Engineer: The target is a peptidylprolyl isomerase: MGVTKKTLSPGSGAQPKPGDTVTIEYTGYLKDPSKPDGKGQKFDSSVGRGDFVVKIGVGQVIKGWDEGVTQMKVGEKATLDISSDYAYGSKGFTGHIPPNADLIFDVQLKNVK

The starting antibody Fv is: VH: QVQLQESGPGLVKPSETLSLTCTVSGFSMDGLFIHWVRQAPGKGLEWLGVISVEGTTAYNTPFTSRLTISVDTSKNQFSLKLSSVTAADTAVYYCARMTFGFFDHWGQGTLVTVSS VL: EIVLTQSPDFQSVTPKEKVTITCRASQSVGLDLHWYQQKPDQSPKLLIKHADFLESGIPSRFSGSGSGTDFTLTINSLEAEDAATYYCQQADGKAPTFGQGTKLEIK

Predicted complex (target, then binder):
Amino acid sequence: MGVTKKTLSPGSGAQPKPGDTVTIEYTGYLKDPSKPDGKGQKFDSSVGRGDFVVKIGVGQVIKGWDEGVTQMKVGEKATLDISSDYAYGSKGFTGHIPPNADLIFDVQLKNVK
Amino acid sequence: QVQLQESGPGLVKPSETLSLTCTVSGFSMDGLFIHWVRQAPGKGLEWLGVISVEGTTAYNTPFTSRLTISVDTSKNQFSLKLSSVTAADTAVYYCARMTFGFFDHWGQGTLVTVSS
Amino acid sequence: EIVLTQSPDFQSVTPKEKVTITCRASQSVGLDLHWYQQKPDQSPKLLIKHADFLESGIPSRFSGSGSGTDFTLTINSLEAEDAATYYCQQADGKAPTFGQGTKLEIK
């Protein structure tokens, strides 16, 4: 179905446009409806390792990020609930994400330039 | 600081089992996936497999019958065993962490020579 | 399995000149194509992620381009320290794969 953004803490800064460079802190989980907030197995996180820097809105990341992060403002913390077709689809990501997995990301947009 | 360090014997006899460890420091094991990649002398990089901290693995197809990757979370260690080695298994072995499809952290590598 | 084929396998190059290395994927990988530099006796070092995004700390003389199946790494004014082997890598398929490598030597 795509991506649903739930704001956890509002931001007040710039909103990224496609092609902008964003700085993101994130934690990714396999979606598991039986778990609190739908957060199943963690599969990756930038916490404690350094923020993730990438161009947004141009296909360098999964579609759920391209559409979800471009709705955020700098400083915002949000949860992105992402259907598999906006993530890794039927291919999955060998050893990391099974085929047809829905994902939950906690994200904080730290900077846009 | 994220650090990955491979260790193991430098010499293994043909038909025996190659055993290596990868020690992780500087970050939480939670949510970590460790990949093993090797490089024969003068050759390119070859992906061997991956393991999660929960022990879920995926192996490159040519290695499925000989390769075992495991984890010991109490020691912050991942292990690789490759059975029935031949000279073709002589290589530098790396452990590495992948983020969004690219390897952003590599160990220093350890050379294993298979010699009769 | 996605096969990555680099060209050339080897090139002897003059400092200050432009160097172009190509990587061709056997099927589309979108923008999921990354470049590494490896010097003798060292681990690979990430240069460029997602086709064209330069990793922090990498000199601006390095650039990447391409999408789908055809990708290019460019060094716009080669320096002696750039003598190394370069690899492309993808993980858009079931398993990560690497190109066979391109070795650059300085004349």

Where do they meet?

Analyst: The target offers aromatic side chains, including Tyr26, Phe52, Trp65 and Phe93, alongside charged Lys42, Arg49, Lys55 and Lys91. Numbering is sequential along each chain, not by antibody convention. All structures and binding effects here are computed, and none has been tested experimentally.

Engineer: What does heavy-chain G101M do in the first round?

Analyst: This CDR-H3 glycine only grazes target Phe93. The mutation is predicted to strengthen binding and joins the parent, the best design so far. Methionine lies against target Tyr88 and Phe93, probably filling empty space beside their rings with its flexible, nonpolar side chain.

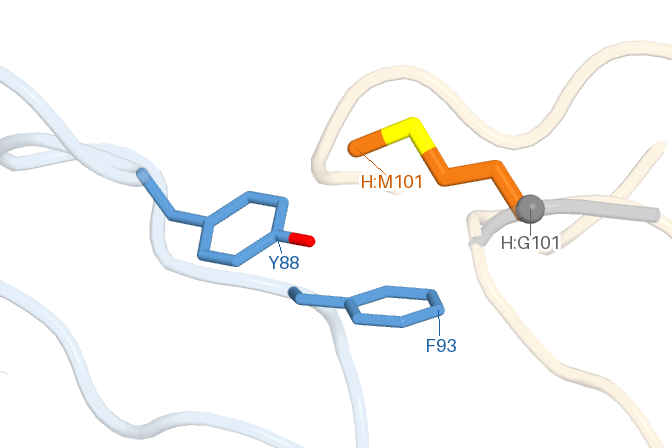
Heavy-chain G101M, with the old residue gray, the new one orange, and target Tyr88 and Phe93 blue. Only one of the repeated predictions is pictured each time, with dashes for its possible hydrogen bonds; only those that persist from model to model count as bonds in the text.

Engineer: And light-chain F53L/K94E?

Analyst: Phe53 in CDR-L2 covers target Thr21, Val53, Val54 and Lys55, while Lys94 in CDR-L3 brushes target Thr94. The pair is a predicted loss. Leucine reaches only Val54, and glutamate's backbone hydrogen-bonds to Thr94. Reduced packing may be responsible, though the charge reversal could contribute.

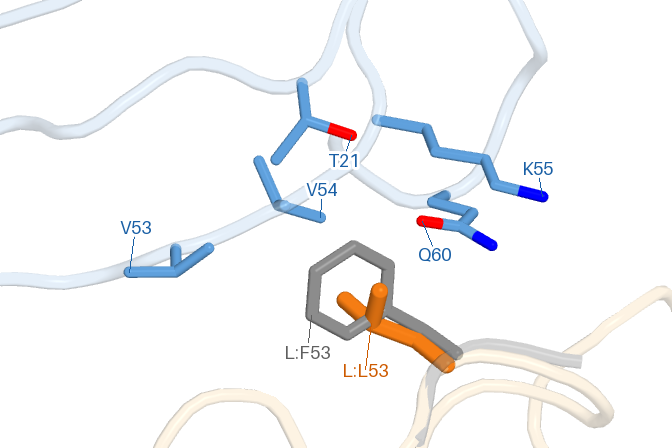
Light-chain F53L with target Thr21, Val53, Val54 and Lys55.

Engineer: What about light-chain F53L alone?

Analyst: Replacing the ring on that same patch is expected to hurt. Leucine again keeps only target Val54, suggesting that these strands need a broad, flat partner.

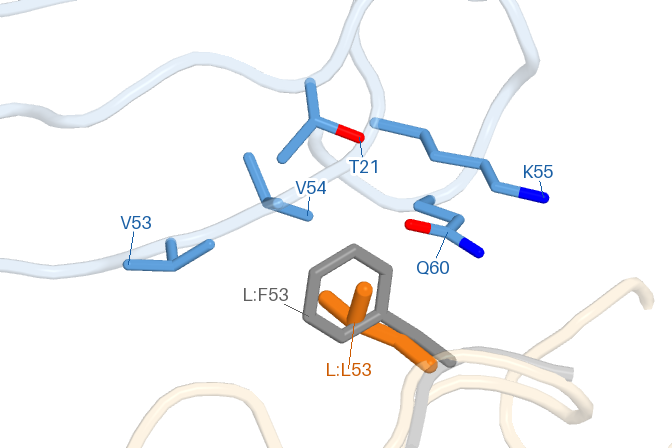
Light-chain F53L beside target Thr21 and Val53 through Lys55.

Engineer: How does heavy-chain F33H/R97W fare?

Analyst: Phe33 in CDR-H1 touches target Phe43, Gly95 and His96. Arg97 in CDR-H3 forms a salt bridge with target Asp44 but sits near target Arg49, another positive charge. Predicted affinity is higher, and both mutations enter the parent. Histidine hydrogen-bonds to the backbone of Phe43 and Gly95, while tryptophan rests against Arg49. New polar bonds and relief of repulsion plausibly outweigh the lost bridge, but neither mutation can be credited alone.

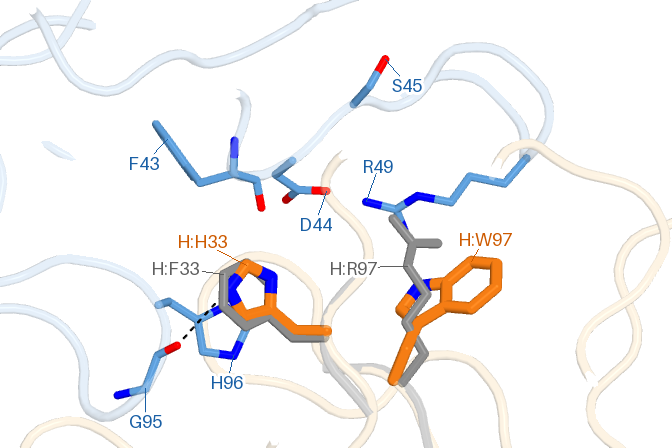
Heavy-chain F33H/R97W with target Phe43, Asp44, Arg49, Gly95 and His96.

Engineer: And heavy-chain D30A/M98D?

Analyst: Asp30 in CDR-H1 pairs with the charge of target Lys42, and Met98 in CDR-H3 leans on target Phe93. The predicted loss is large. Both interactions disappear, though the new aspartate hydrogen-bonds to target His96, which heavy-chain His35 stops doing. Losing a salt bridge and placing charge beside an aromatic surface could both be costly.

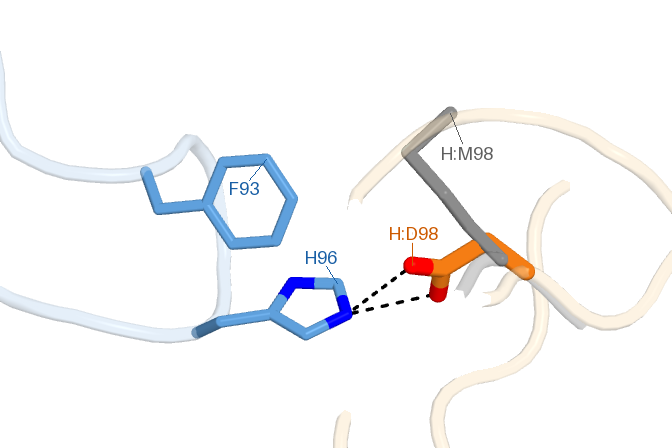
Heavy-chain M98D with target Phe93 and His96.

Engineer: What about heavy-chain H35T with light-chain D52E?

Analyst: His35 in CDR-H1 hydrogen-bonds to target His96. Asp52 in CDR-L2 makes a salt bridge with target Lys55 and a hydrogen bond with target Gln60. Together the mutations are predicted to be very harmful. The antibody cannot be placed reliably, so no contacts explain why.

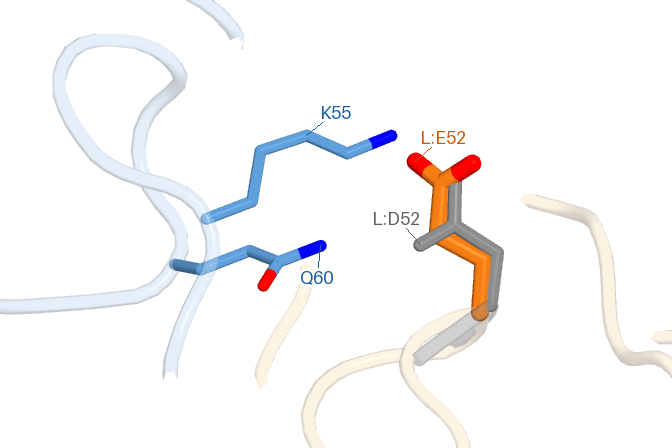
Light-chain D52E with target Lys55 and Gln60.

Engineer: What does light-chain F53L do in the current parent?

Analyst: Phenylalanine still spans target Thr21 and Val53 through Lys55. The mutation is predicted to weaken binding here too. Leucine holds Val54 and Lys55 but misses the others, apparently covering too little surface.

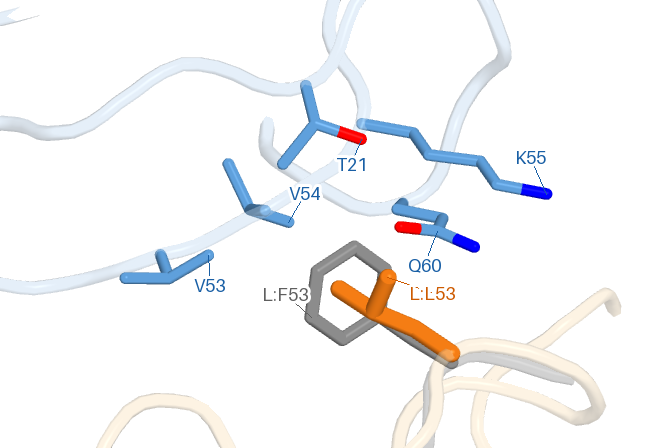
Light-chain F53L near target Thr21, Val53, Val54 and Lys55.

Engineer: And heavy-chain M101T?

Analyst: Methionine sits against target Tyr88 and Phe93. Predicted affinity is much lower. Threonine scarcely reaches Phe93 and loses Tyr88, so, like glycine, it is probably too short.

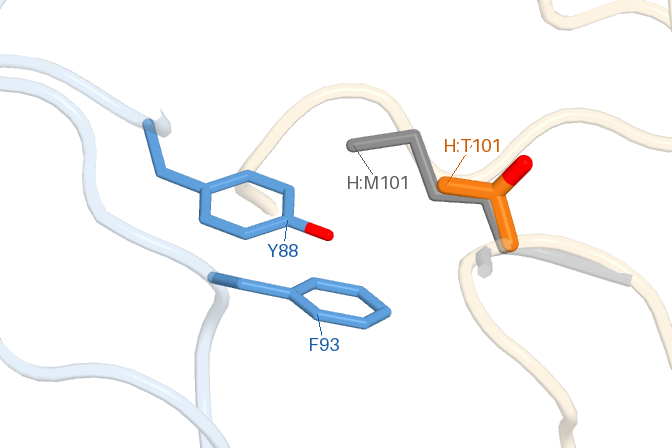
Heavy-chain M101T with target Tyr88 and Phe93.

Engineer: How about light-chain H50N?

Analyst: This CDR-L2 histidine lies against target Gln60, with hydrogen bonds involving each residue's backbone. The swap is expected to hurt. Asparagine keeps the packing and the bond from its own backbone, but loses the bond to the target's backbone, perhaps for lack of reach.

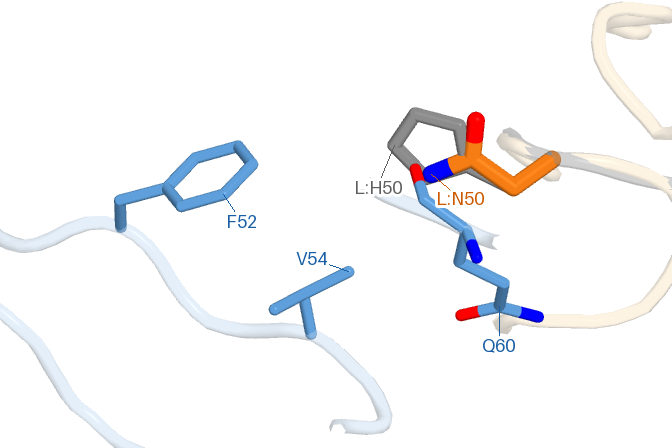
Light-chain H50N with target Phe52, Val54 and Gln60.

Engineer: And heavy-chain M101I with light-chain K49I?

Analyst: Met101 contacts target Tyr88 and Phe93, and framework Lys49 hydrogen-bonds to the backbone of target Val53. This round is predicted to weaken binding sharply. No dependable arrangement of the complex emerges, and the two mutations' effects cannot be separated.

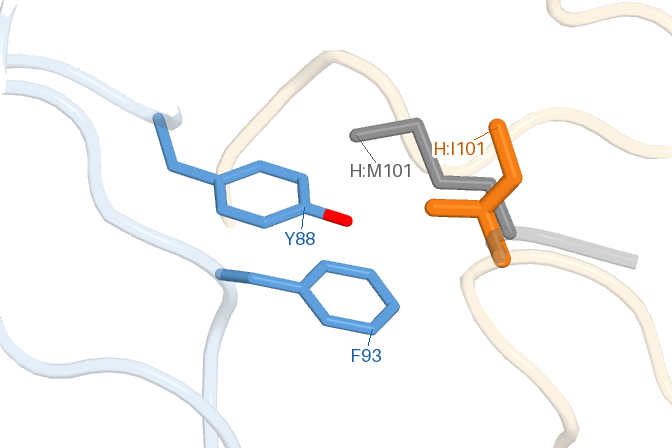
Heavy-chain M101I beside target Tyr88 and Phe93.

Engineer: What happens with heavy-chain G26L/T99Y?

Analyst: Gly26 in CDR-H1 skims target Gly48. Thr99 in CDR-H3 touches target Arg49 and Phe52, hydrogen-bonding to the arginine. The result is a predicted loss. Leucine adds little contact, while tyrosine gains target Tyr26, Ser46 and a hydrogen bond to the Gly50 backbone, but gives up the Arg49 bond. The contacts don't clearly explain this outcome.

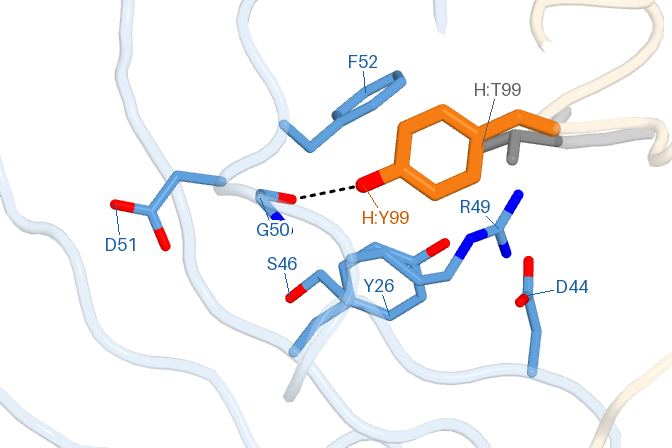
Heavy-chain T99Y with target Tyr26, Ser46, Arg49, Gly50 and Phe52.

Engineer: And light-chain D32I/K49W?

Analyst: Asp32 in CDR-L1 has no consistent target partner, whereas Lys49 bonds to the backbone of target Val53. The pair is expected to hurt badly. The modeled complex is too uncertain to show why.

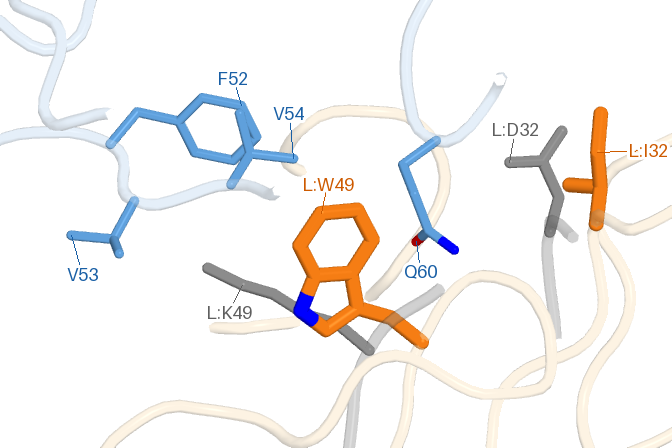
Light-chain D32I/K49W with target Phe52, Val53, Val54 and Gln60.

Engineer: What about heavy-chain H33N?

Analyst: Histidine bonds to the target backbone at Phe43 and Gly95, and nestles against Phe43 and His96. Predicted affinity is lower. Asparagine engages only His96, through packing and a hydrogen bond. Histidine may fit because it combines a ring, like phenylalanine, with polar atoms, like asparagine.

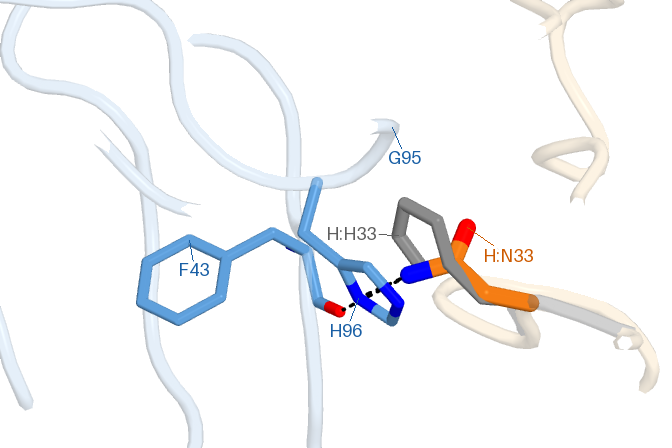
Heavy-chain H33N with target Phe43, Gly95 and His96.

Engineer: And light-chain D92A?

Analyst: This CDR-L3 aspartate forms a salt bridge with target Lys91. Removing it is predicted to be very harmful. Alanine offers Lys91 only a hydrogen bond from its backbone, which seems a poor substitute for an opposite charge.

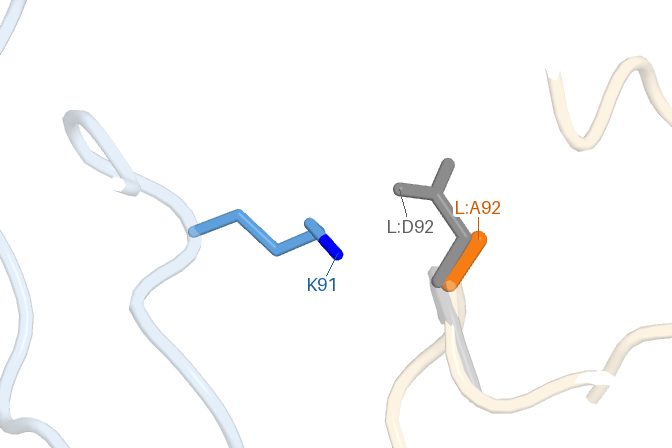
Light-chain D92A with target Lys91.

Engineer: How does light-chain K49W fare alone?

Analyst: Lysine supplies that hydrogen bond to target Val53. The predicted loss is again large, with no trustworthy placement, so it doesn't require light-chain D32I. Tryptophan, like isoleucine, probably cannot stand in for a slender side chain with a hydrogen-bond donor at its tip.

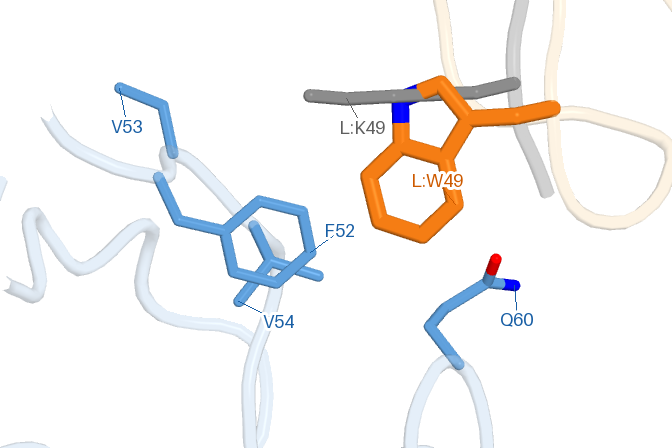
Light-chain K49W with target Phe52, Val53, Val54 and Gln60.

Engineer: And heavy-chain D30N/E54G?

Analyst: Asp30 bridges to target Lys42, and Glu54 in CDR-H2 hydrogen-bonds to target Gln41. The pair is predicted to weaken binding. Asparagine still touches Lys42 without pairing charges, and glycine hardly meets Gln41. Either missing bond could account for it.

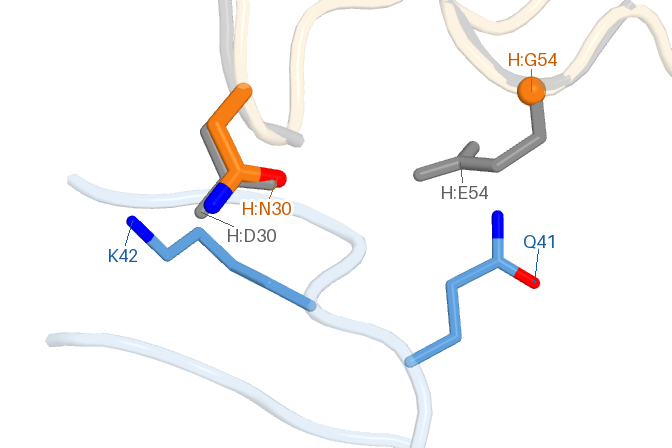
Heavy-chain D30N/E54G with target Gln41 and Lys42.

Engineer: Which design comes out best?

Analyst: The one carrying heavy-chain F33H/R97W/G101M, with much higher predicted affinity than the start: VH: QVQLQESGPGLVKPSETLSLTCTVSGFSMDGLHIHWVRQAPGKGLEWLGVISVEGTTAYNTPFTSRLTISVDTSKNQFSLKLSSVTAADTAVYYCAWMTFMFFDHWGQGTLVTVSS VL: EIVLTQSPDFQSVTPKEKVTITCRASQSVGLDLHWYQQKPDQSPKLLIKHADFLESGIPSRFSGSGSGTDFTLTINSLEAEDAATYYCQQADGKAPTFGQGTKLEIK

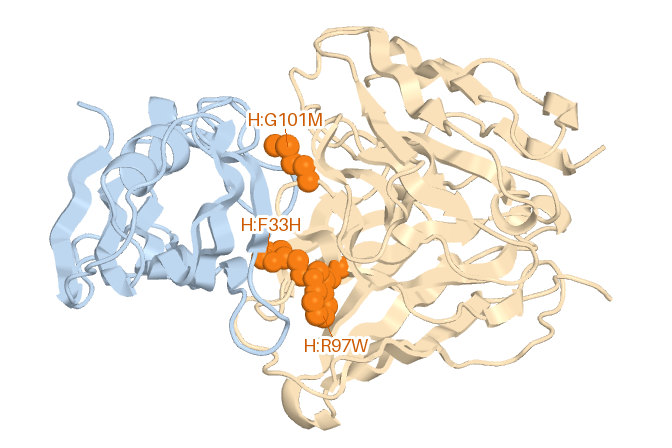
The whole final complex, with the target pale blue, the binder pale orange and heavy-chain F33H/R97W/G101M as orange spheres.

Engineer: So what does this target want from a binder?

Analyst: The predictions favor long or aromatic side chains against its rings: heavy-chain Met101 on target Tyr88 and Phe93, with heavy-chain Met98 also on Phe93. Heavy-chain Phe100 and Phe102 meet target Phe52, though neither is varied. Light-chain Phe53 supplies a broad face over the strands. Heavy-chain His33 and Trp97 are favored as a pair, offering a polar ring to the target backbone and an uncharged one to target Arg49.

They also favor acids opposite the target's lysines, most clearly light-chain Asp92 at Lys91. Support for heavy-chain Asp30 at Lys42 and light-chain Asp52 at Lys55 comes only from paired mutations. Light-chain Lys49 and His50 provide hydrogen bonds to the target backbone.

The predictions argue against shortening the packing residues, neutralizing those acids, putting bulky hydrophobic groups at light-chain position 49, or assuming that more contact means a better design.